Engineer: One lysine on a helix of our target, the Roseobacteraceae transcriptional regulator NarL, touches five side chains of the starting antibody Fv.

Target: MIFWMRRISSTRRAAELFVLRLAADGLTNKEIARDMNANEVTVKMHMRSICKKLGARNRAHAAMISRERALI

Starting Fv: VH: EVQLVESGGGLVQPGGSLRLSCAASGFTISSYEMHWVRQAPGKGLEWVASIDTSESYTSYADSVKGRFTISADTSKNTAYLQMNSLRAEDTAVYYCARLGSVSDYGAIFTLYYWGQGTLVTVSS VL: DIQMTQSPSSLSASVGDRVTITCRASQSIDDDLAWYQQKPGKAPKLLIYSADSLASGVPSRFSGSRSGTDFTLTISSLQPEDFATYYCQQDYDMAWTFGQGTKVEIK

A model of the two together, with the target as the first chain:
Amino acid sequence: MIFWMRRISSTRRAAELFVLRLAADGLTNKEIARDMNANEVTVKMHMRSICKKLGARNRAHAAMISRERALI
Amino acid sequence: EVQLVESGGGLVQPGGSLRLSCAASGFTISSYEMHWVRQAPGKGLEWVASIDTSESYTSYADSVKGRFTISADTSKNTAYLQMNSLRAEDTAVYYCARLGSVSDYGAIFTLYYWGQGTLVTVSS
Amino acid sequence: DIQMTQSPSSLSASVGDRVTITCRASQSIDDDLAWYQQKPGKAPKLLIYSADSLASGVPSRFSGSRSGTDFTLTISSLQPEDFATYYCQQDYDMAWTFGQGTKVEIK
């Protein structure tokens, strides 16, 4: 967690971590949007950005990388 | 008006190389993911590669990894696909495409804008 | 890679018919599914995004739905201009894949 969080210290990156944590819990984009009181499009935008930053193939891969590196 | 114009297609022998260009207008390519999608004659669509210069990100289909390189020159507002070690199965029309934006009514993670394509023929 | 399997590969229908095309993902992809229409000699055109959301300017006779990993494109009343090939595409993976296509022919 600590090492990756040092690269994403901005407020935007904090929102990305919330999205990633909820996705790792198995929530869909619609469910995450509801839980965050946000638009599904915004959730998907954060998810895609997270995958690019982690080099992840998809959200499941991003969650796996994040757990392996103690980012969540 | 968003426009995408592909060029650089042609006839090439197996093992050869080509560089495709996608000249973009009506938007700045550094603000959007740019994609290449191909279609072999009489066949379906196959995603090839994507680039996001703002995230220093590229991605490739397994069928082209190690042979193709996607790049962009933001000063020319142009994306490129460098194709090396070409094979007969790379014969296709190559489309350049861009994601939609929030102003495209929520279609921001789909290929909303497409060029008209450029034909690449790989034949002995 | 996530395989997208469309059925049928082709179909013929009359103007006014209800047409249903299906697409099955080889794994869960949430709602990360788009439908495209392609006419001969033209680039594809987006119809549906996020499984069931209609793209701008697309007639309301087009609709999409999801049941698990099965996705459906429906044309409620087929029109002559709907002669085309239809593709599904998943955007769950960063490595996108399309279905093989369904050619719709007007009788």

Analyst: That is Lys52, in a site rich in positive charge. H: and L: mark the binder's heavy and light chains, each numbered sequentially; unprefixed residues are the target's. All structures and outcomes here are computed, so experiments could disagree.

Engineer: With the start as our reference, are H:Glu33 to Leu and H:Asp52 to Tyr expected to increase affinity?

Analyst: No; a large decrease is expected, with no reliable pose. H:Glu33 in CDR-H1 forms salt bridges with Arg48 and Lys52, and H:Asp52 in CDR-H2 with Lys52. Neutral replacements probably leave those charges uncompensated.

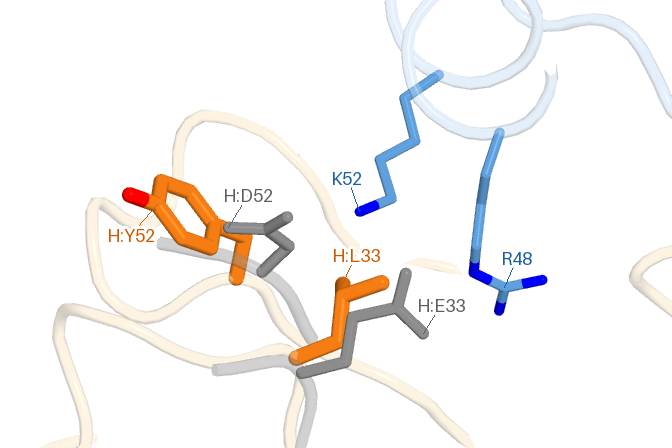
H:Glu33 to Leu and H:Asp52 to Tyr near Arg48 and Lys52, with old side chains gray, new ones orange and target residues blue. Only one of the repeated predictions is pictured each time, with dashes for its possible hydrogen bonds; a bond that most other predictions lack is treated as absent in the text.

Engineer: Would H:Glu55 to Asn with L:Asp32 to Lys count as affinity-maturing?

Analyst: No, predicted affinity erodes badly, and placement becomes uncertain. H:Glu55 in CDR-H2 hydrogen-bonds to Ser49 and touches Lys52. L:Asp32 in CDR-L1 pairs with Lys44, which would likely repel a lysine.

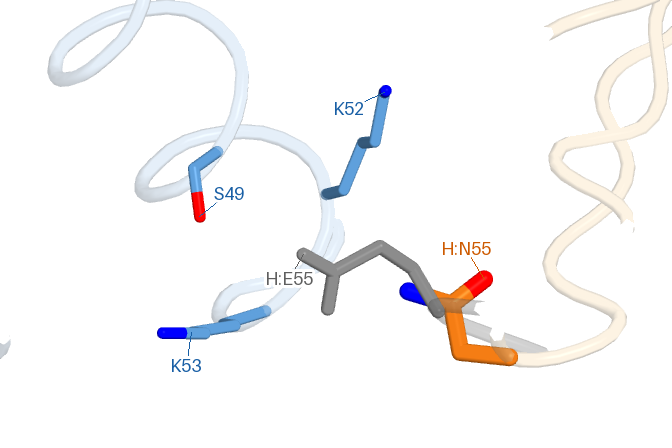
H:Glu55 to Asn beside Ser49, Lys52 and Lys53.

Engineer: Should L:Asp32 to Pro and L:Tyr92 to Arg enter the maturation round?

Analyst: No; they seem to undermine predicted binding severely, leaving no trustworthy pose. Proline cannot bridge to Lys44, and arginine brings positive charge where the CDR-L3 tyrosine rests against Asn58 and Arg59.

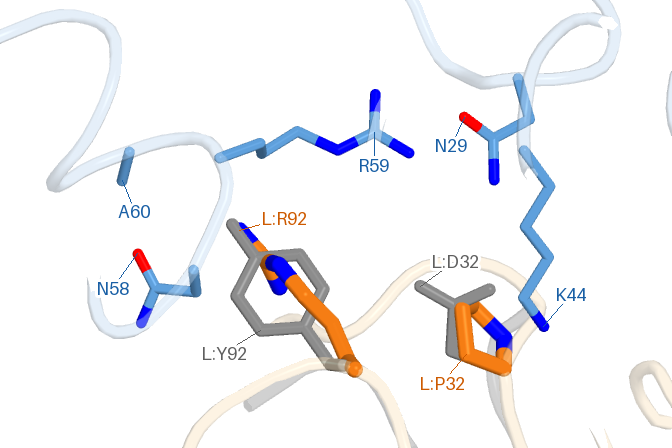
L:Asp32 to Pro and L:Tyr92 to Arg near Lys44, Asn58 and Arg59.

Engineer: Do H:Tyr57 to Met and L:Tyr92 to Phe leave affinity intact?

Analyst: No, predicted affinity drops. Position H:57 in CDR-H2 still touches Lys52, and the phenylalanine keeps Asn58 and Arg59. Only L:Met94's contact with Cys51 goes, so the contacts explain little.

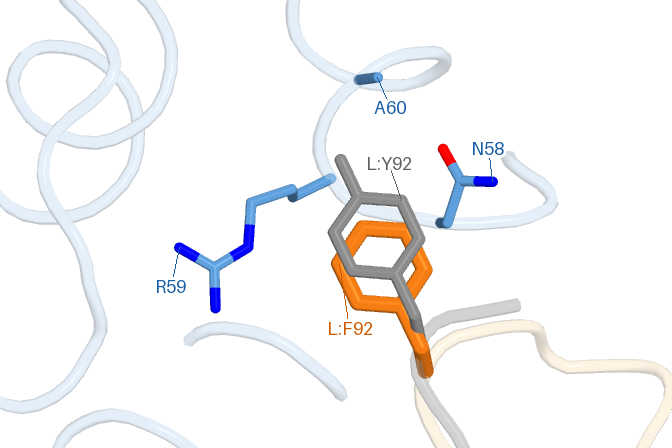
L:Tyr92 to Phe beside Asn58, Arg59 and Ala60.

Engineer: Should we expect higher affinity from H:Glu33 to Gly with H:Leu99 to Tyr?

Analyst: No; a steep decrease is expected, without a dependable pose. Glycine gives up the bridges to Arg48 and Lys52, while tyrosine may crowd the spot where the CDR-H3 leucine grazes Arg48.

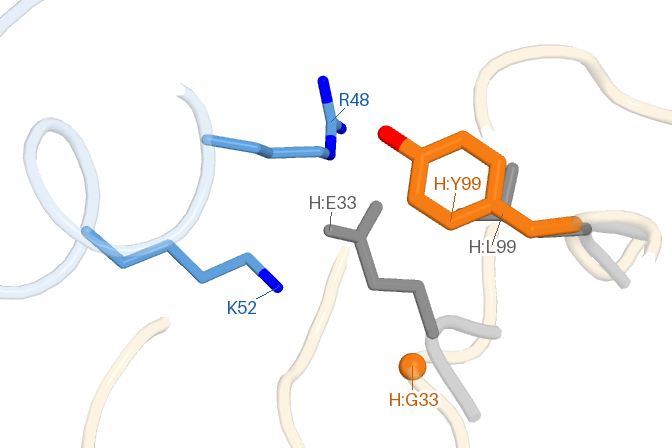
H:Glu33 to Gly and H:Leu99 to Tyr near Arg48 and Lys52.

Engineer: Would H:Asp52 to Asn with L:Ser50 to Val mature affinity?

Analyst: No, modelled affinity erodes sharply, and no clear pose emerges. Asparagine keeps aspartate's shape but lacks the charge that pairs with Lys52. The CDR-L2 serine only brushes Lys30 and Lys44, so I suspect the lost charge.

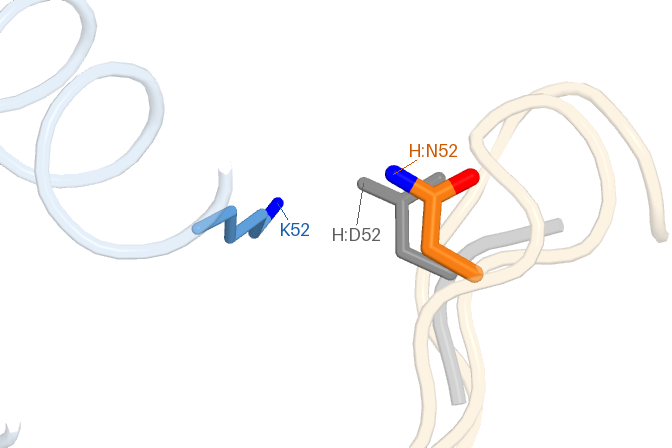
H:Asp52 to Asn beside Lys52.

Engineer: Do H:Glu55 to Ser and L:Met94 to Glu belong in the maturation round?

Analyst: No; they appear to weaken predicted binding. The serine lets go of Ser49 and Lys52. In CDR-L3, glutamate keeps the backbone hydrogen bond to Arg57 but loses methionine's packing against Arg48, Cys51 and Lys52. That patch may prefer a nonpolar chain despite the surrounding charge.

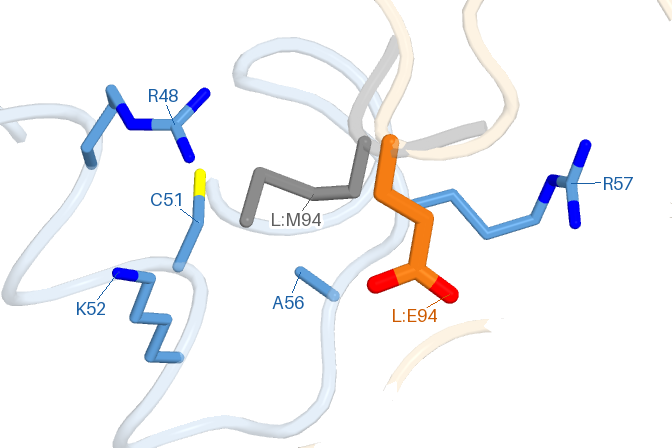
L:Met94 to Glu among Arg48, Cys51, Lys52 and Arg57.

Engineer: Is affinity preserved with L:Tyr92 to Phe and L:Asp93 to Thr?

Analyst: No, computed affinity drops heavily. The ring keeps Arg59 but leaves Asn58. Threonine touches Asn58, yet loses aspartate's hydrogen bond to it and the contact with Arg57. H:Glu33 and L:Trp96 also stop packing against Arg48, suggesting a wider shift.

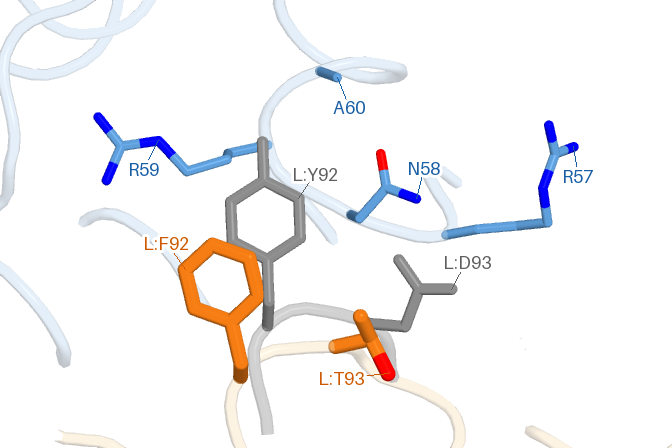
L:Tyr92 to Phe and L:Asp93 to Thr near Arg57, Asn58 and Arg59.

Engineer: Are H:Glu33 to Gln and H:Asp52 to Tyr expected to raise affinity?

Analyst: No; a large decrease is expected, with the pose unresolved. Glutamine is polar and glutamate-sized, but neither substitution can form the old salt bridges around Arg48 and Lys52.

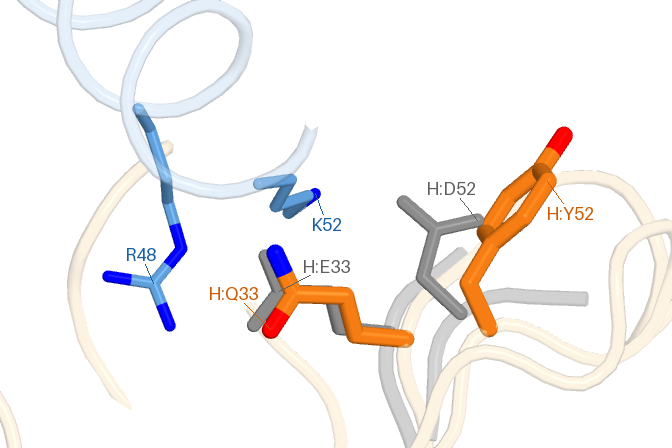
H:Glu33 to Gln and H:Asp52 to Tyr near Arg48 and Lys52.

Engineer: Would H:Phe109 to Asp with L:Asp32 to Leu be affinity-maturing?

Analyst: Yes, predicted affinity matures, and this becomes the reference. The CDR-H3 phenylalanine covers Val41, Lys44, Met45 and Arg48; aspartate keeps only Arg48. Leucine trades the Lys44 salt bridge for packing. H:Leu99 now leans on Arg48 and H:Ile108 on Met45, so removing the ring may let the loop settle, though neither substitution is isolated.

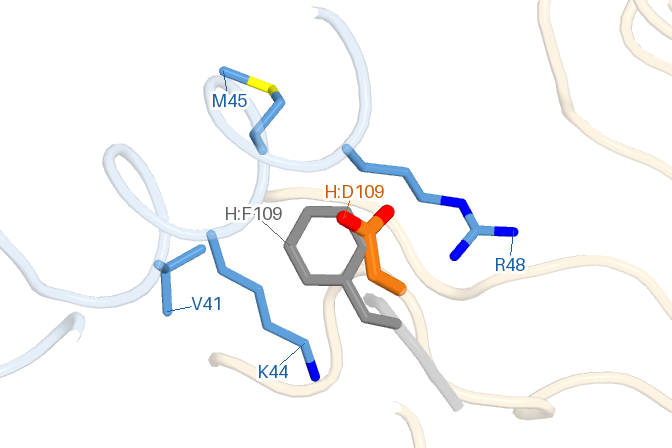
H:Phe109 to Asp near Val41, Lys44, Met45 and Arg48.

Engineer: Should L:Asp93 to Phe and L:Met94 to Asp go into the maturation round?

Analyst: No; predicted binding seems badly undermined, with no credible pose. Phenylalanine cannot supply the hydrogen bond to Asn58, and a short, charged aspartate is unlikely to replace methionine against Arg48, Cys51 and Lys52.

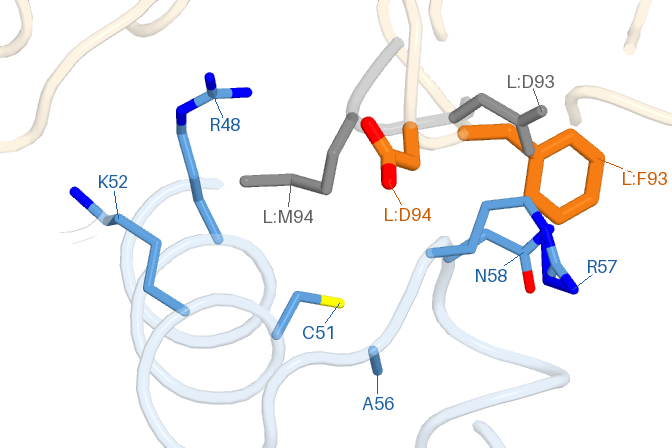
L:Asp93 to Phe and L:Met94 to Asp near Cys51, Arg57 and Asn58.

Engineer: Do H:Leu99 to Gly and H:Ala107 to Gly leave affinity unchanged?

Analyst: No, predicted affinity actually increases, so both join the reference. Position H:99 gives up Arg48, while H:107, previously without steady contact, skims Val41. H:Glu33 now packs against Met45, Arg48 and Lys52, perhaps because a trimmer, more flexible CDR-H3 makes room.

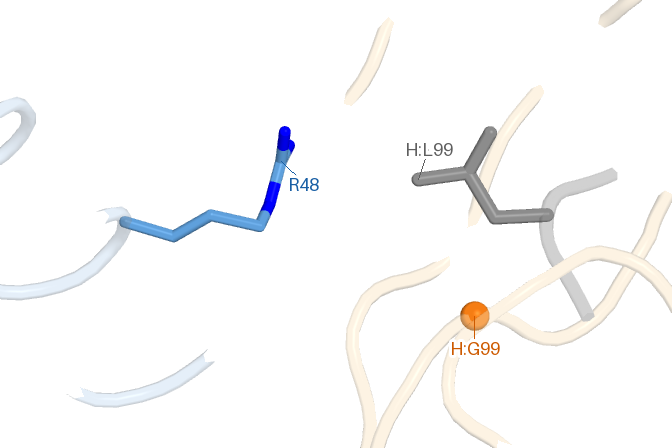
H:Leu99 to Gly beside Arg48.

Engineer: Is an affinity increase expected from L:Asp91 to Thr with L:Tyr92 to Lys?

Analyst: No; a major decrease is expected, and the pose is unreliable. CDR-L3 gives up an acid paired with Lys44, and swaps the ring against Asn58 and Arg59 for a potentially repulsive charge.

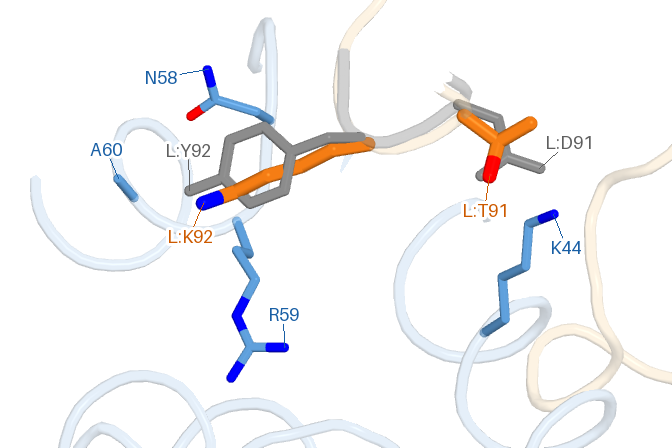
L:Asp91 to Thr and L:Tyr92 to Lys near Lys44, Asn58 and Arg59.

Engineer: Would H:Asp109 to Ala with H:Thr110 to Ser mature affinity?

Analyst: No, predicted affinity stays about flat, and the reference stands. The aspartate by now bridges to Lys44 and touches Val41 and Met45; alanine keeps only packing against Lys44 and Met45. Either residue at H:110 just grazes Lys44. That bridge looks dispensable, though a new hydrogen bond from H:Tyr105 to Arg12 may compensate.

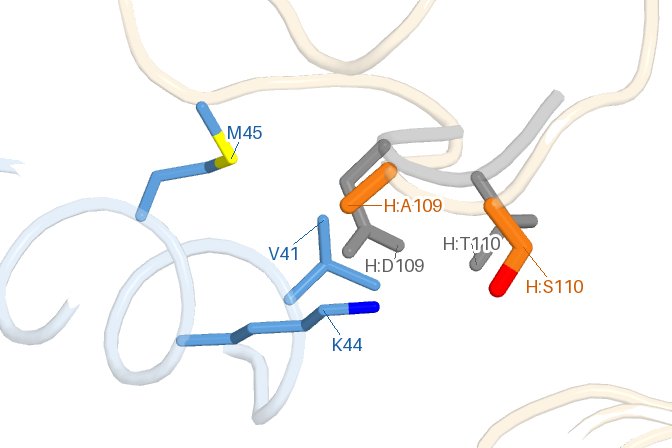
H:Asp109 to Ala and H:Thr110 to Ser near Val41, Lys44 and Met45.

Engineer: Should H:Asp109 to Ala with L:Leu32 to Asp enter the maturation round?

Analyst: Yes; they seem to boost predicted binding, and both join the reference. Alanine loses the Lys44 bridge and makes only light contact. Where leucine merely packed, L:Asp32 bridges to Lys44 and hydrogen-bonds to Asn29, which L:Asp30 now engages too. Since the previous variant also has this alanine and is neutral, the restored aspartate probably drives the gain.

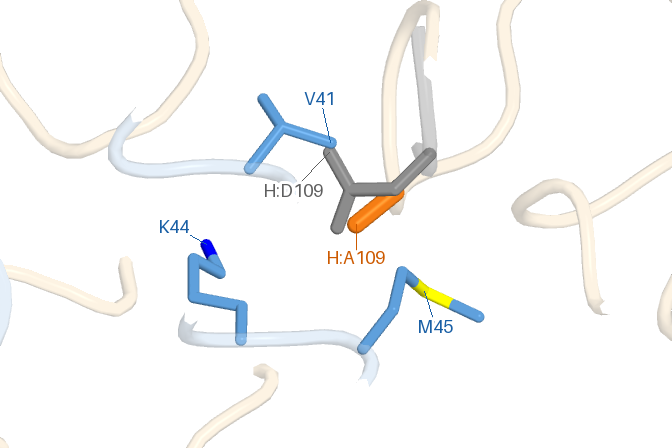
H:Asp109 to Ala near Val41, Lys44 and Met45.

Engineer: Does affinity stay intact with H:Ser103 to Arg and L:Asp91 to Ala?

Analyst: No, modelled affinity drops. Position H:103 in CDR-H3 keeps its backbone hydrogen bond to Arg12, but now brings a like charge. Alanine offers Lys44 only a backbone hydrogen bond in place of a salt bridge. Either could contribute.

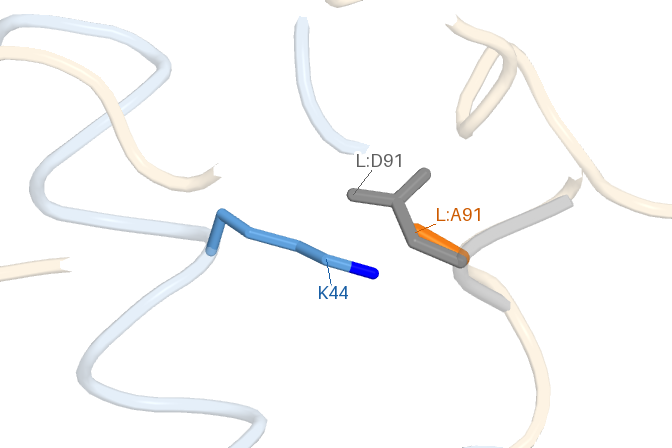
L:Asp91 to Ala beside Lys44.

Engineer: Are H:Glu55 to Asn and H:Ser103 to Ala expected to increase affinity?

Analyst: No; essentially no change is expected, so the reference stays. Alanine keeps the backbone bond to Arg12. Asparagine loses the Ser49 hydrogen bond and a Lys53 salt bridge, and hardly reaches Lys52, but may relieve repulsion from Glu16. This tolerance points to L:Asp32 to Lys as the earlier culprit, albeit in a different background.

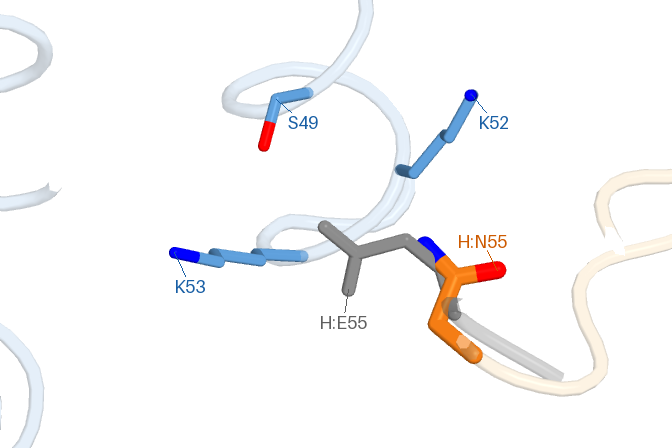
H:Glu55 to Asn beside Ser49, Lys52 and Lys53.

Engineer: Would H:Gly107 to Gln with L:Tyr92 to Pro count as affinity-maturing?

Analyst: No, predicted affinity erodes greatly. Glutamine, like glycine, only skims Val41. Proline abandons Asn58 and Arg59, and although L:Asp93 moves in on them, L:Asp30 loses its Arg59 bridge. The missing ring is the likelier cause.

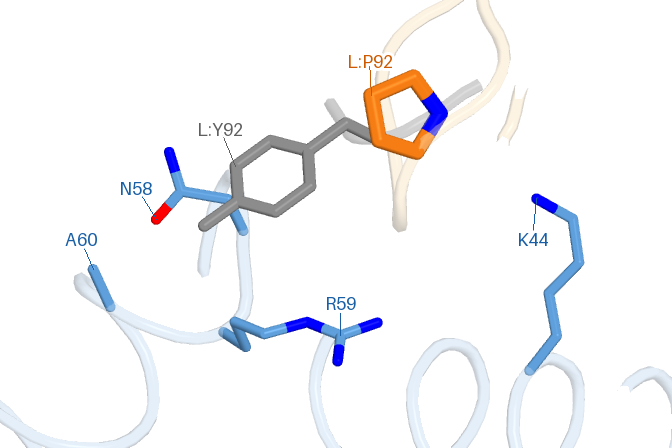
L:Tyr92 to Pro near Lys44, Asn58 and Arg59.

Engineer: Which design comes out best overall?

Analyst: The current reference, predicted to bind far better than the start, with a confidently modelled interface. Its net substitutions are H:Leu99 to Gly, H:Ala107 to Gly and H:Phe109 to Ala.

Final Fv: VH: EVQLVESGGGLVQPGGSLRLSCAASGFTISSYEMHWVRQAPGKGLEWVASIDTSESYTSYADSVKGRFTISADTSKNTAYLQMNSLRAEDTAVYYCARGGSVSDYGGIATLYYWGQGTLVTVSS VL: DIQMTQSPSSLSASVGDRVTITCRASQSIDDDLAWYQQKPGKAPKLLIYSADSLASGVPSRFSGSRSGTDFTLTISSLQPEDFATYYCQQDYDMAWTFGQGTKVEIK

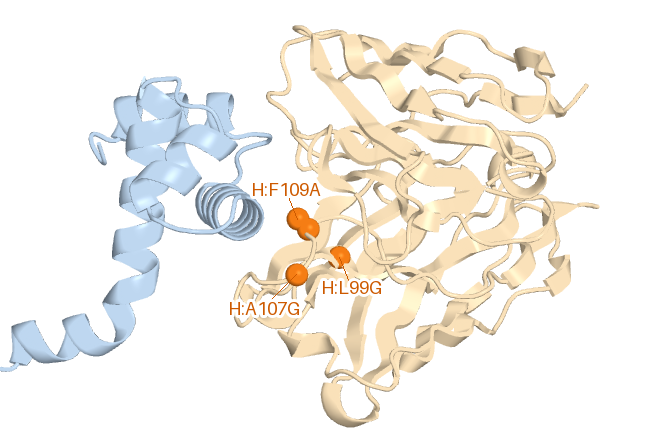
The final complex, with the target pale blue, the binder pale orange and side chains that differ from the start as orange spheres.

Engineer: So what does this target want from a binder?

Analyst: The predictions favor acids facing its basic residues: H:Glu33 and H:Asp52 at Arg48 and Lys52, L:Asp32 and L:Asp91 at Lys44, and L:Asp30 at Arg59. They favor tyrosine at L:92 against Asn58 and Arg59, aspartate at L:93 bonding to Asn58, and nonpolar methionine at L:94 against Cys51. In CDR-H3 they prefer small residues at H:99, H:107 and H:109, with H:Tyr105 lying across Arg12, Thr42, Met45 and His46. H:Glu55 and the H:Ser103 side chain look more negotiable.

Variants that add positive charge, neutralize H:Glu33 or H:Asp52, replace L:Tyr92 or put an acid at L:94 all fare worse in the predictions, so avoid those changes. Since substitutions come in pairs, each single-position preference remains an inference.